# Nanobody design against a bacterial helix-turn-helix domain

The target is a bacterial protein containing a helix-turn-helix conjugative transposon-like domain. Its binding site combines several helices with loop residues near both ends of the chain.

Target sequence: MTTKKFDSDFDERGLLPYPVIVAATKGDPDAMKIVLQNYDAQIAALSVRKYRDERGNTYFGIDEDIRDRLRSRLIRAVLDFQF

The binder is a 120-residue nanobody, numbered sequentially rather than by an antibody scheme.

Starting sequence: QVQLQESGGGLVQAGGSLRLSCAASGSLSSLSPVGWYRQAPGKQRELLASILGEAMTKYADSVKDRFTISRDNAKNTVYLQINSLKPEDTAVYYCNSKNILDEDPDPKYWGQGTQVTVSS

The predicted pose of the binder on its target:
Amino acid sequence: MTTKKFDSDFDERGLLPYPVIVAATKGDPDAMKIVLQNYDAQIAALSVRKYRDERGNTYFGIDEDIRDRLRSRLIRAVLDFQF
Amino acid sequence: QVQLQESGGGLVQAGGSLRLSCAASGSLSSLSPVGWYRQAPGKQRELLASILGEAMTKYADSVKDRFTISRDNAKNTVYLQINSLKPEDTAVYYCNSKNILDEDPDPKYWGQGTQVTVSS
């Protein structure tokens, strides 16, 4: 039975598969994409800012600059995730 | 500013178990890595386990079969379950974090830790 390059199923504790973790910490771009996709919603939530329109109404949107900085910091955290 | 408080240590017989807690008192992102460390007298502090978010964990080879790190973001707390304890595990246990929301994420302060003492 063949599998894709990385099995994306979490284990019974809700963890990313160990091969994905190891490959991402070594800089594998496919593994890193899996890790980043797993955290996309959390990154987006941390990037939400309150804005006001020209009438003074508030609305919420994603600050793309903050999102990009958080993605970059997460990538660095994964690359430094070693023993 | 984020402060981490360790707890859950104590005196336990060899073969016993403890659950250590690392509670954050300030704003700590659920994406910030948290590590558990220990330091025995006269030795360097060593990294035992790390968790990034809830889904990414790694362990030092010396403890990977006996220790489990977990994270409860709703309680803003990271746990280290330490099982099958040996006298060699006697040390002060610390947690620390690189807060990814900070411009300088390196850990700045260590807490007092929680003492684990394993008797034979």
């Amino acid at each position: 039975m063949t599998t894709k390059k990385f099995d994306s199923d979490f284990d019974e504790r809700g963890l990313l598969p160990y091969p994905v973790i190891v490959a991402a910490t070594k800089g594998d771009p496919d593994a890193m994409k899996i890790v980043l996709q797993n955290y996309d919603a959390q990154i987006a939530a941390l990037s939400v800012r309150k804005y006001r329109d020209e009438r003074g109404n508030t609305y919420f949107g994603i600050d793309e600059d903050i999102r990009d900085r958080l993605r970059s910091r997460l990538i660095r955290a994964v690359l430094d995730f070693q023993f | 500013q984020v402060q981490l408080q360790e707890s859950g240590g104590g005196l336990v017989q060899a073969g016993g178990s403890l659950r250590l807690s690392c509670a954050a008192s300030g704003s700590l992102s659920s994406l910030s890595p948290v590590g558990w460390y220990r330091q025995a007298p006269g030795k360097q502090r060593e990294l035992l386990a790390s968790i990034l978010g809830e889904a990414m964990t790694k362990y030092a080879d010396s403890v990977k079969d006996r220790f489990t790190i977990s994270r409860d973001n709703a309680k803003n707390t990271v746990y280290l379950q330490i099982n099958s304890l040996k006298p060699e595990d006697t040390a002060v246990y610390y947690c620390n974090s690189k807060n990814i929301l900070d411009e300088d994420p390196d850990p700045k302060y260590w807490g007092q830790g929680t003492q684990v003492t394993v008797s034979s």

All structures and outcomes here are computed predictions, untested by experiment. Each variant is built on and compared with the template, the best design so far. Changes are always in the binder.

1. Following the change of lysine 58 to alanine in CDR2, the binder is predicted to bind more tightly. Ala58 keeps lysine's contacts with target Phe81 and Phe83 but no longer reaches Ile21, while binder Leu47 and Ser50 gain contacts with target Gln82. A small nonpolar side chain may fit this hydrophobic patch better than a long charged one. This variant becomes the template.

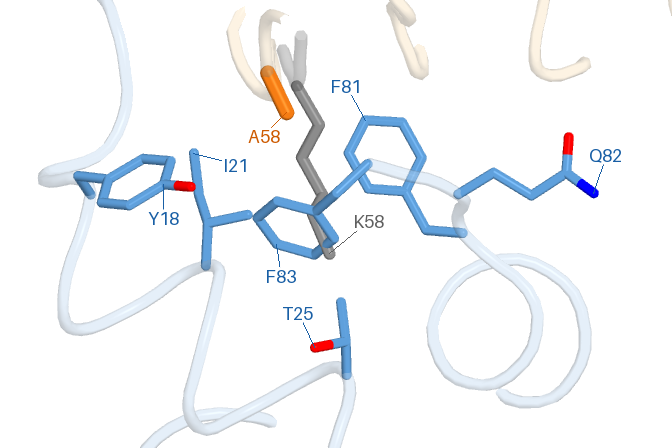
Lysine 58 to alanine near target Ile21, Phe81 and Phe83, with the old side chain gray, the new one orange and target residues blue. Here and below, any dashes link polar atoms that lie close in one sampled model; a bond that most other predictions lack is treated as absent in the text.

2. The serine 50 to threonine variant, in CDR2, is predicted to bind less strongly. Thr50 still rests against target Phe81 but loses serine's hydrogen bond to the Gln82 backbone. Binder Leu52 also leaves target Val78, so the added methyl may disturb the loop's seating. The template keeps Ser50.

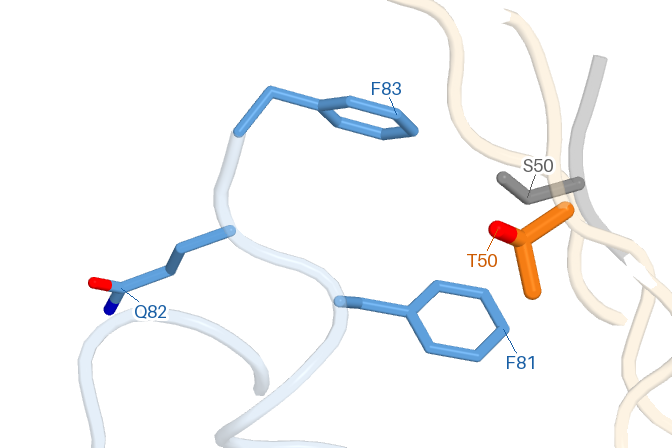
Serine 50 to threonine beside target Phe81, Gln82 and Phe83.

3. In simulations, changing glycine 53 to alanine (CDR2) and leucine 101 to phenylalanine (CDR3) makes predicted binding far less favorable. Gly53 only grazes target Tyr39, and Leu101 makes a backbone hydrogen bond to target Arg73. The variant has no reliable placement, and neither change can be singled out. Both are dropped.

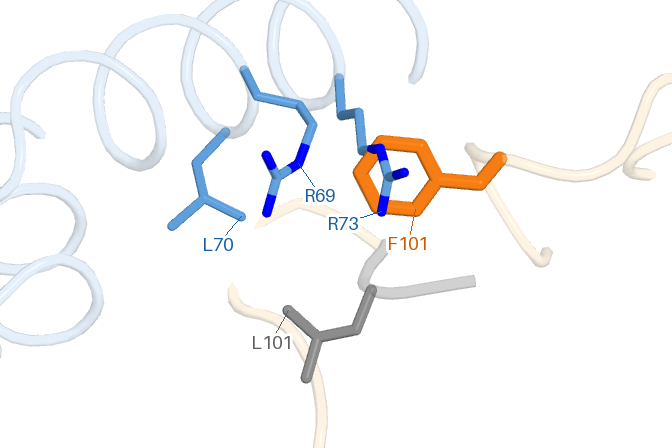
Leucine 101 to phenylalanine, overlaid on the template's pose near target Arg69, Leu70 and Arg73.

4. Glutamate 103 to aspartate and proline 107 to glutamate, both in CDR3, together give a binder predicted to be tighter. Residue 103 only brushes target Arg73 before and after, and residue 107 makes no lasting contact. However, binder Leu101 now meets target Leu70 and binder Pro105 meets target Arg73, suggesting an indirect effect on loop shape. The two changes share the credit and enter the template.

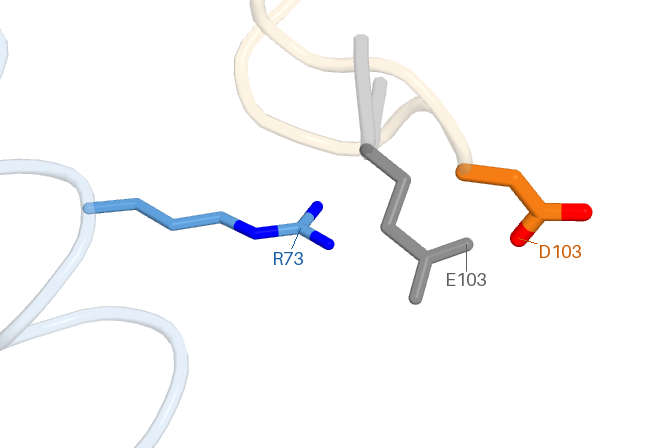
Glutamate 103 to aspartate near target Arg73.

5. For binding, leucine 31 to aspartate in CDR1 is predicted to be detrimental. Leucine lies against target Tyr39, Gln42 and Leu46. Aspartate hydrogen-bonds to Gln42 and, through the backbone, to Tyr39, but the binder shifts and its Leu52 loses contact with target Leu74. The new polar bonds apparently do not replace the hydrophobic packing. Leu31 stays.

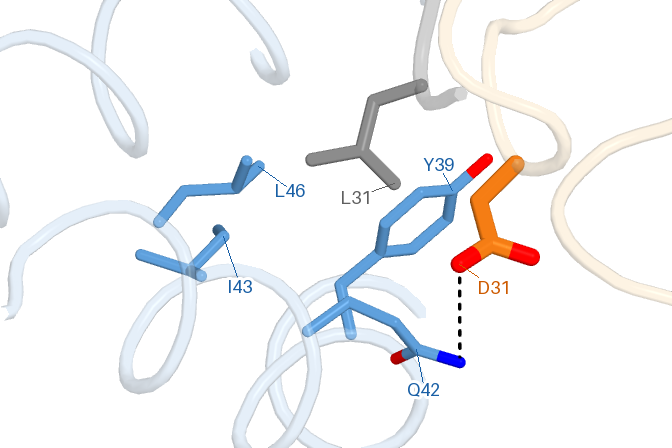
Leucine 31 to aspartate among target Tyr39, Gln42, Ile43 and Leu46.

6. The modeled complex suggests that aspartate 102 to glutamine in CDR3 leaves binding about the same. Residue 102 loses its backbone hydrogen bond to target Arg73, but binder Leu101 gains one, which may compensate. The negative charge seems dispensable here. The template is unchanged.

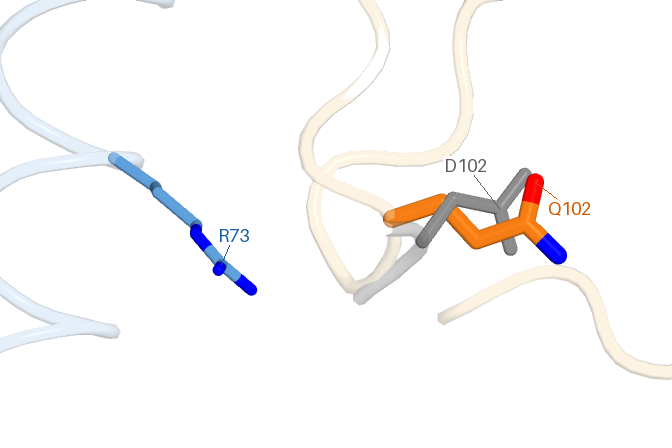
Aspartate 102 to glutamine beside target Arg73.

7. After serine 30 to tyrosine (CDR1) and isoleucine 51 to proline (CDR2), the binder is expected to bind far less tightly. Ser30 barely reaches target Gln42, Ile51 barely reaches target Phe81, and the variant cannot be placed with confidence. Proline could distort the strand leading into CDR2, but its effect cannot be separated from tyrosine's. Neither is kept.

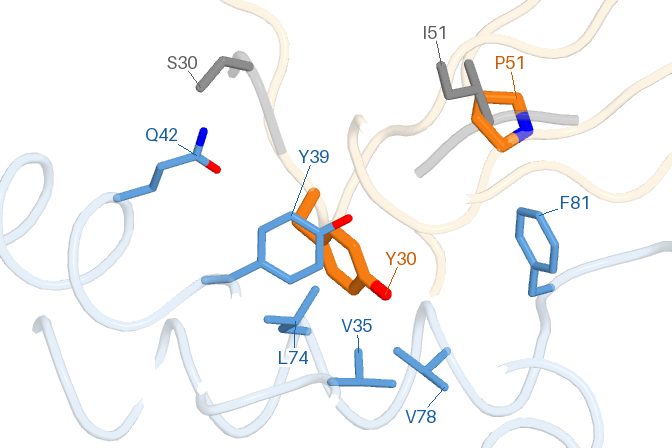
Serine 30 to tyrosine and isoleucine 51 to proline, overlaid on the template's pose near target Tyr39, Gln42 and Phe81.

8. The threonine 57 to proline variant, in CDR2, is expected to bind more strongly. Threonine only skims the target, whereas proline sits against target Leu15 and Ile21. Binder Met56 gains target Leu16 and binder Pro33 gains target Ala77, although the Gln82 contacts disappear. The ring likely supplies nonpolar surface while steadying the backbone. Pro57 joins the template.

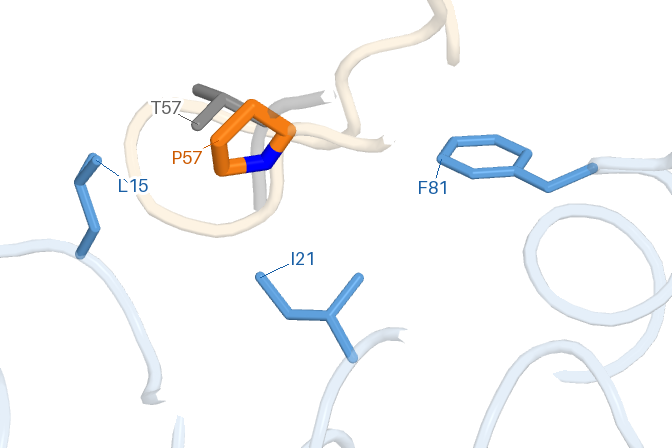
Threonine 57 to proline near target Leu15, Ile21 and Phe81.

9. In simulations, the isoleucine 51 to phenylalanine variant is predicted to bind far less favorably, with no dependable binding orientation. Ile51 hardly touches target Phe81, so contacts do not explain this. It usually faces the nanobody core, where it may support CDR2. Ile51 stays.

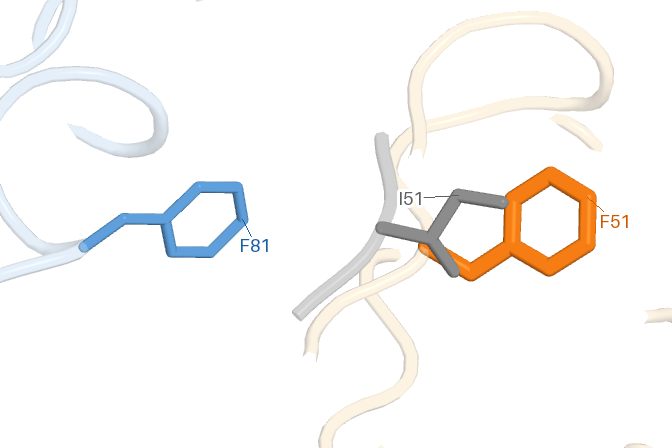
Isoleucine 51 to phenylalanine near target Phe81.

10. Proline 57 to tyrosine gives a binder predicted to be much looser than the template. Tyr57 keeps target Leu15 and Ile21 and adds Tyr18, but binder Met56 loses target Leu16 and Val35. The larger ring seems to gain contact at its neighbor's expense. The change is discarded.

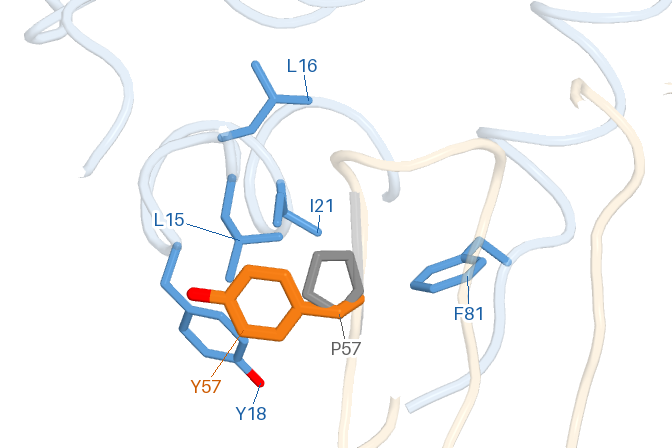
Proline 57 to tyrosine near target Leu15, Leu16, Tyr18 and Ile21.

11. For binding, proline 57 to asparagine is predicted to be strongly detrimental. Asn57 retains target Leu15 but not Ile21, and binder Tyr59 loses its packing and backbone hydrogen bond with target Tyr18. A polar amide probably replaces neither proline's nonpolar surface nor its rigidity. Pro57 stays.

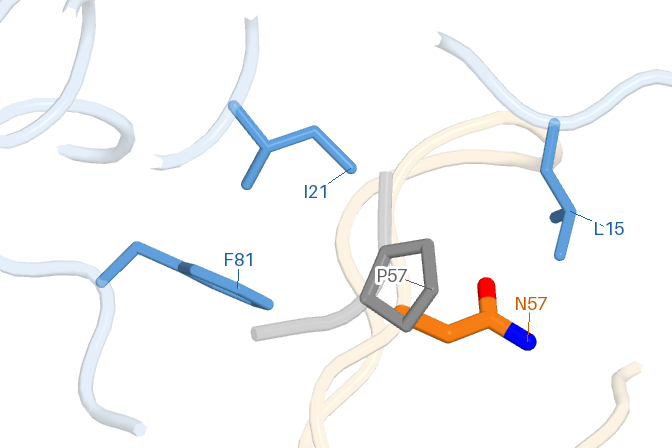
Proline 57 to asparagine near target Leu15, Ile21 and Phe81.

12. The modeled complex suggests that alanine 58 to glutamine greatly loosens binding. Like the original lysine, glutamine reaches target Ile21 as well as Phe81 and Phe83. Binder Tyr59 also separates from target Tyr18, so a longer side chain may hold this stretch away from the surface. Ala58 stays.

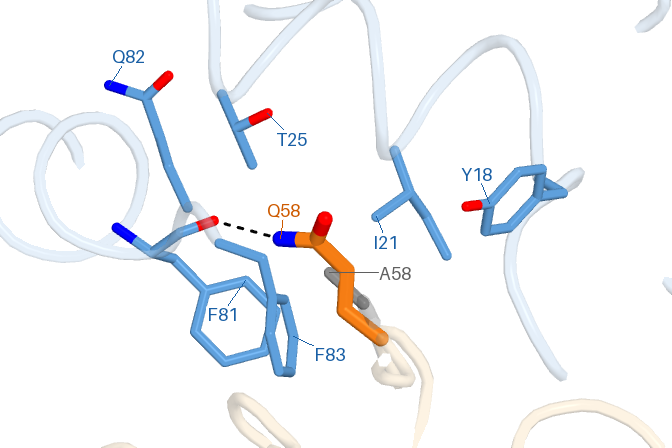
Alanine 58 to glutamine near target Tyr18, Ile21, Phe81 and Phe83.

13. Following leucine 31 to methionine, the binder is predicted to bind far less tightly. Met31 keeps target Tyr39 and Gln42 and adds Ile43, while binder Ile100 stops packing against target Arg73. These small differences hardly explain the size of the drop. With aspartate also disfavored, leucine's shape may matter as well as its hydrophobicity, and it is retained.

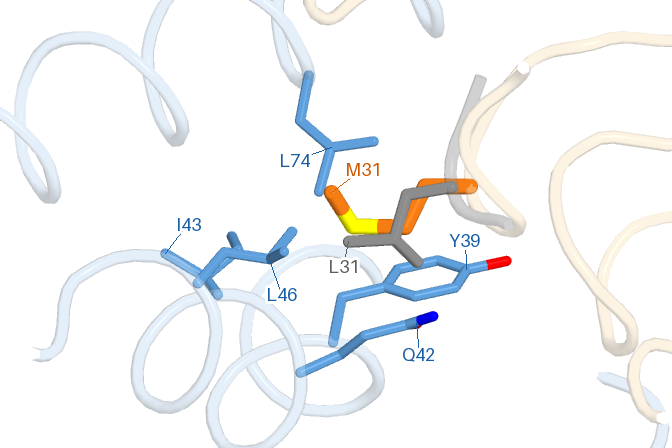
Leucine 31 to methionine near target Tyr39, Gln42 and Ile43.

14. The variant with serine 50 to threonine and leucine 101 to isoleucine is expected to bind less strongly. Residue 50 still contacts target Phe81, and Ile101 adds target Leu46 to Leu70, but binder Ile100 no longer packs against target Arg73. Thr50 was unfavorable alone on an earlier template, so isoleucine's own effect is unclear. Both changes are dropped.

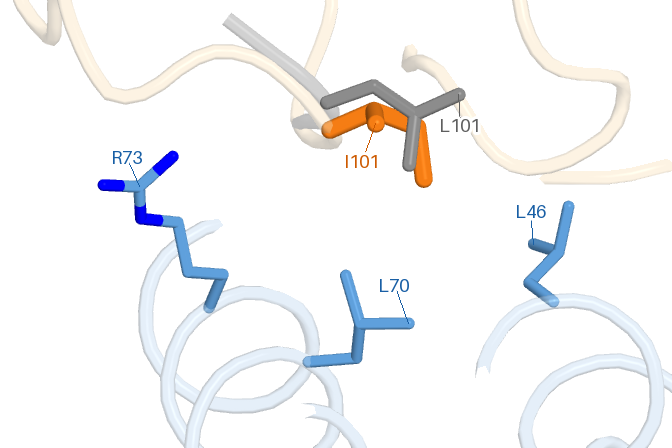
Leucine 101 to isoleucine near target Leu46, Leu70 and Arg73.

15. In simulations, the proline 57 to histidine variant is predicted to bind far less favorably. As with asparagine, target Leu15 stays in contact, Ile21 does not, and binder Tyr59 releases target Tyr18. This supports a role for proline's compact, rigid ring, which stays in the template.

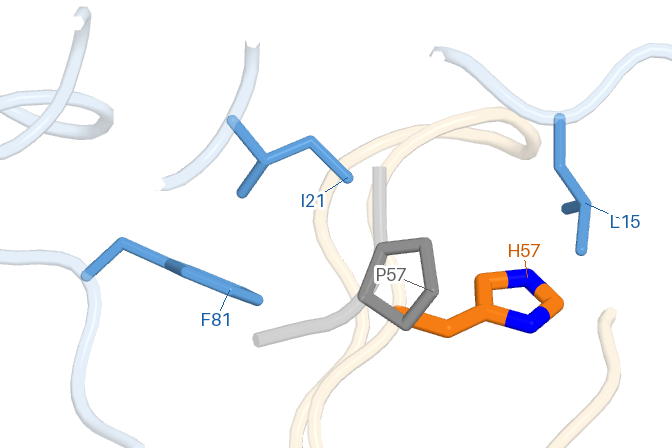
Proline 57 to histidine near target Leu15, Ile21 and Phe81.

16. Proline 57 to methionine with alanine 58 to tryptophan gives a binder predicted to be much looser. Met57 keeps only target Leu15, Trp58 adds target Gln82 to Phe81 and Phe83, and binder Tyr59 again loses target Tyr18. Other substitutions at each position are unfavorable alone, so either change could be responsible. Neither is kept.

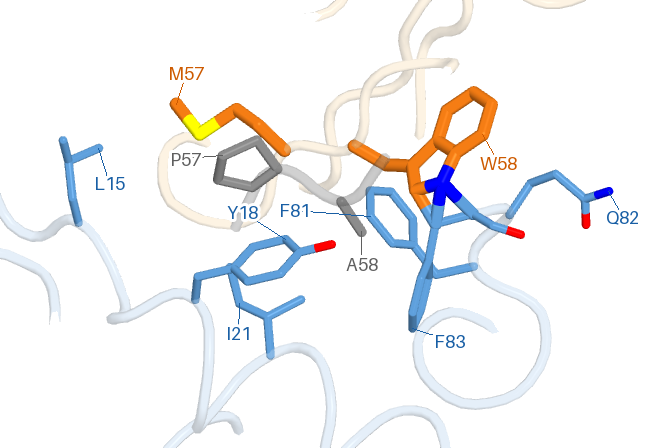
Proline 57 to methionine and alanine 58 to tryptophan near target Leu15, Tyr18, Phe81 and Phe83.

17. For binding, methionine 56 to valine in CDR2 is predicted to be severely detrimental, leaving no trustworthy model of the complex. Met56 reaches among target Leu16, Ile21, Val35 and Val78. Valine is also hydrophobic, but probably too short to fill this pocket. Met56 stays.

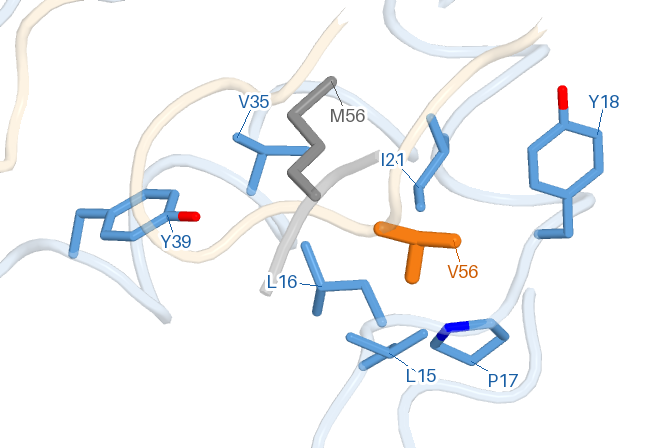
Methionine 56 to valine, overlaid on the template's pose near target Leu16, Ile21, Val35 and Tyr39.

The best design is variant 8, which carries lysine 58 to alanine, glutamate 103 to aspartate, proline 107 to glutamate and threonine 57 to proline. It is predicted to bind far better than the starting nanobody, with moderate confidence in the modeled interface.

Final sequence: QVQLQESGGGLVQAGGSLRLSCAASGSLSSLSPVGWYRQAPGKQRELLASILGEAMPAYADSVKDRFTISRDNAKNTVYLQINSLKPEDTAVYYCNSKNILDDDPDEKYWGQGTQVTVSS

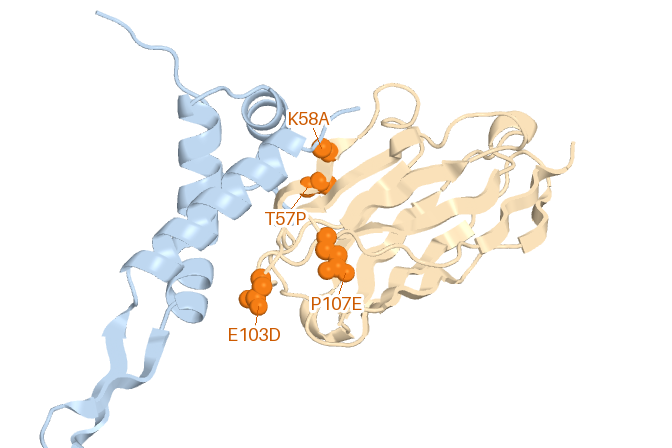
The final complex, with the target pale blue, the binder pale orange and side chains that differ from the start as orange spheres.

The predictions favor a closely fitted, largely nonpolar CDR2. It has a long hydrophobic side chain at 56 for the target's Leu16, Ile21, Val35 and Val78 pocket, proline at 57 against target Leu15 and Ile21, and a small residue at 58 over target Phe81 and Phe83. Binder Leu52, Ala55 and Tyr59 add backbone hydrogen bonds to target Tyr39, Leu16 and Tyr18, respectively. In CDR1, leucine is preferred at 31, against target Tyr39 and Gln42. CDR3 covers target Leu70 and Arg73, tolerates losing the charge at 102, and forms a salt bridge from Lys98 to target Asp80.

The predictions disfavor shortening residue 56, replacing Pro57 or Leu31, and enlarging residues 50, 51 or 58. Extra contact at a changed position is a poor guide on this surface, because it often comes with lost contacts elsewhere in the interface.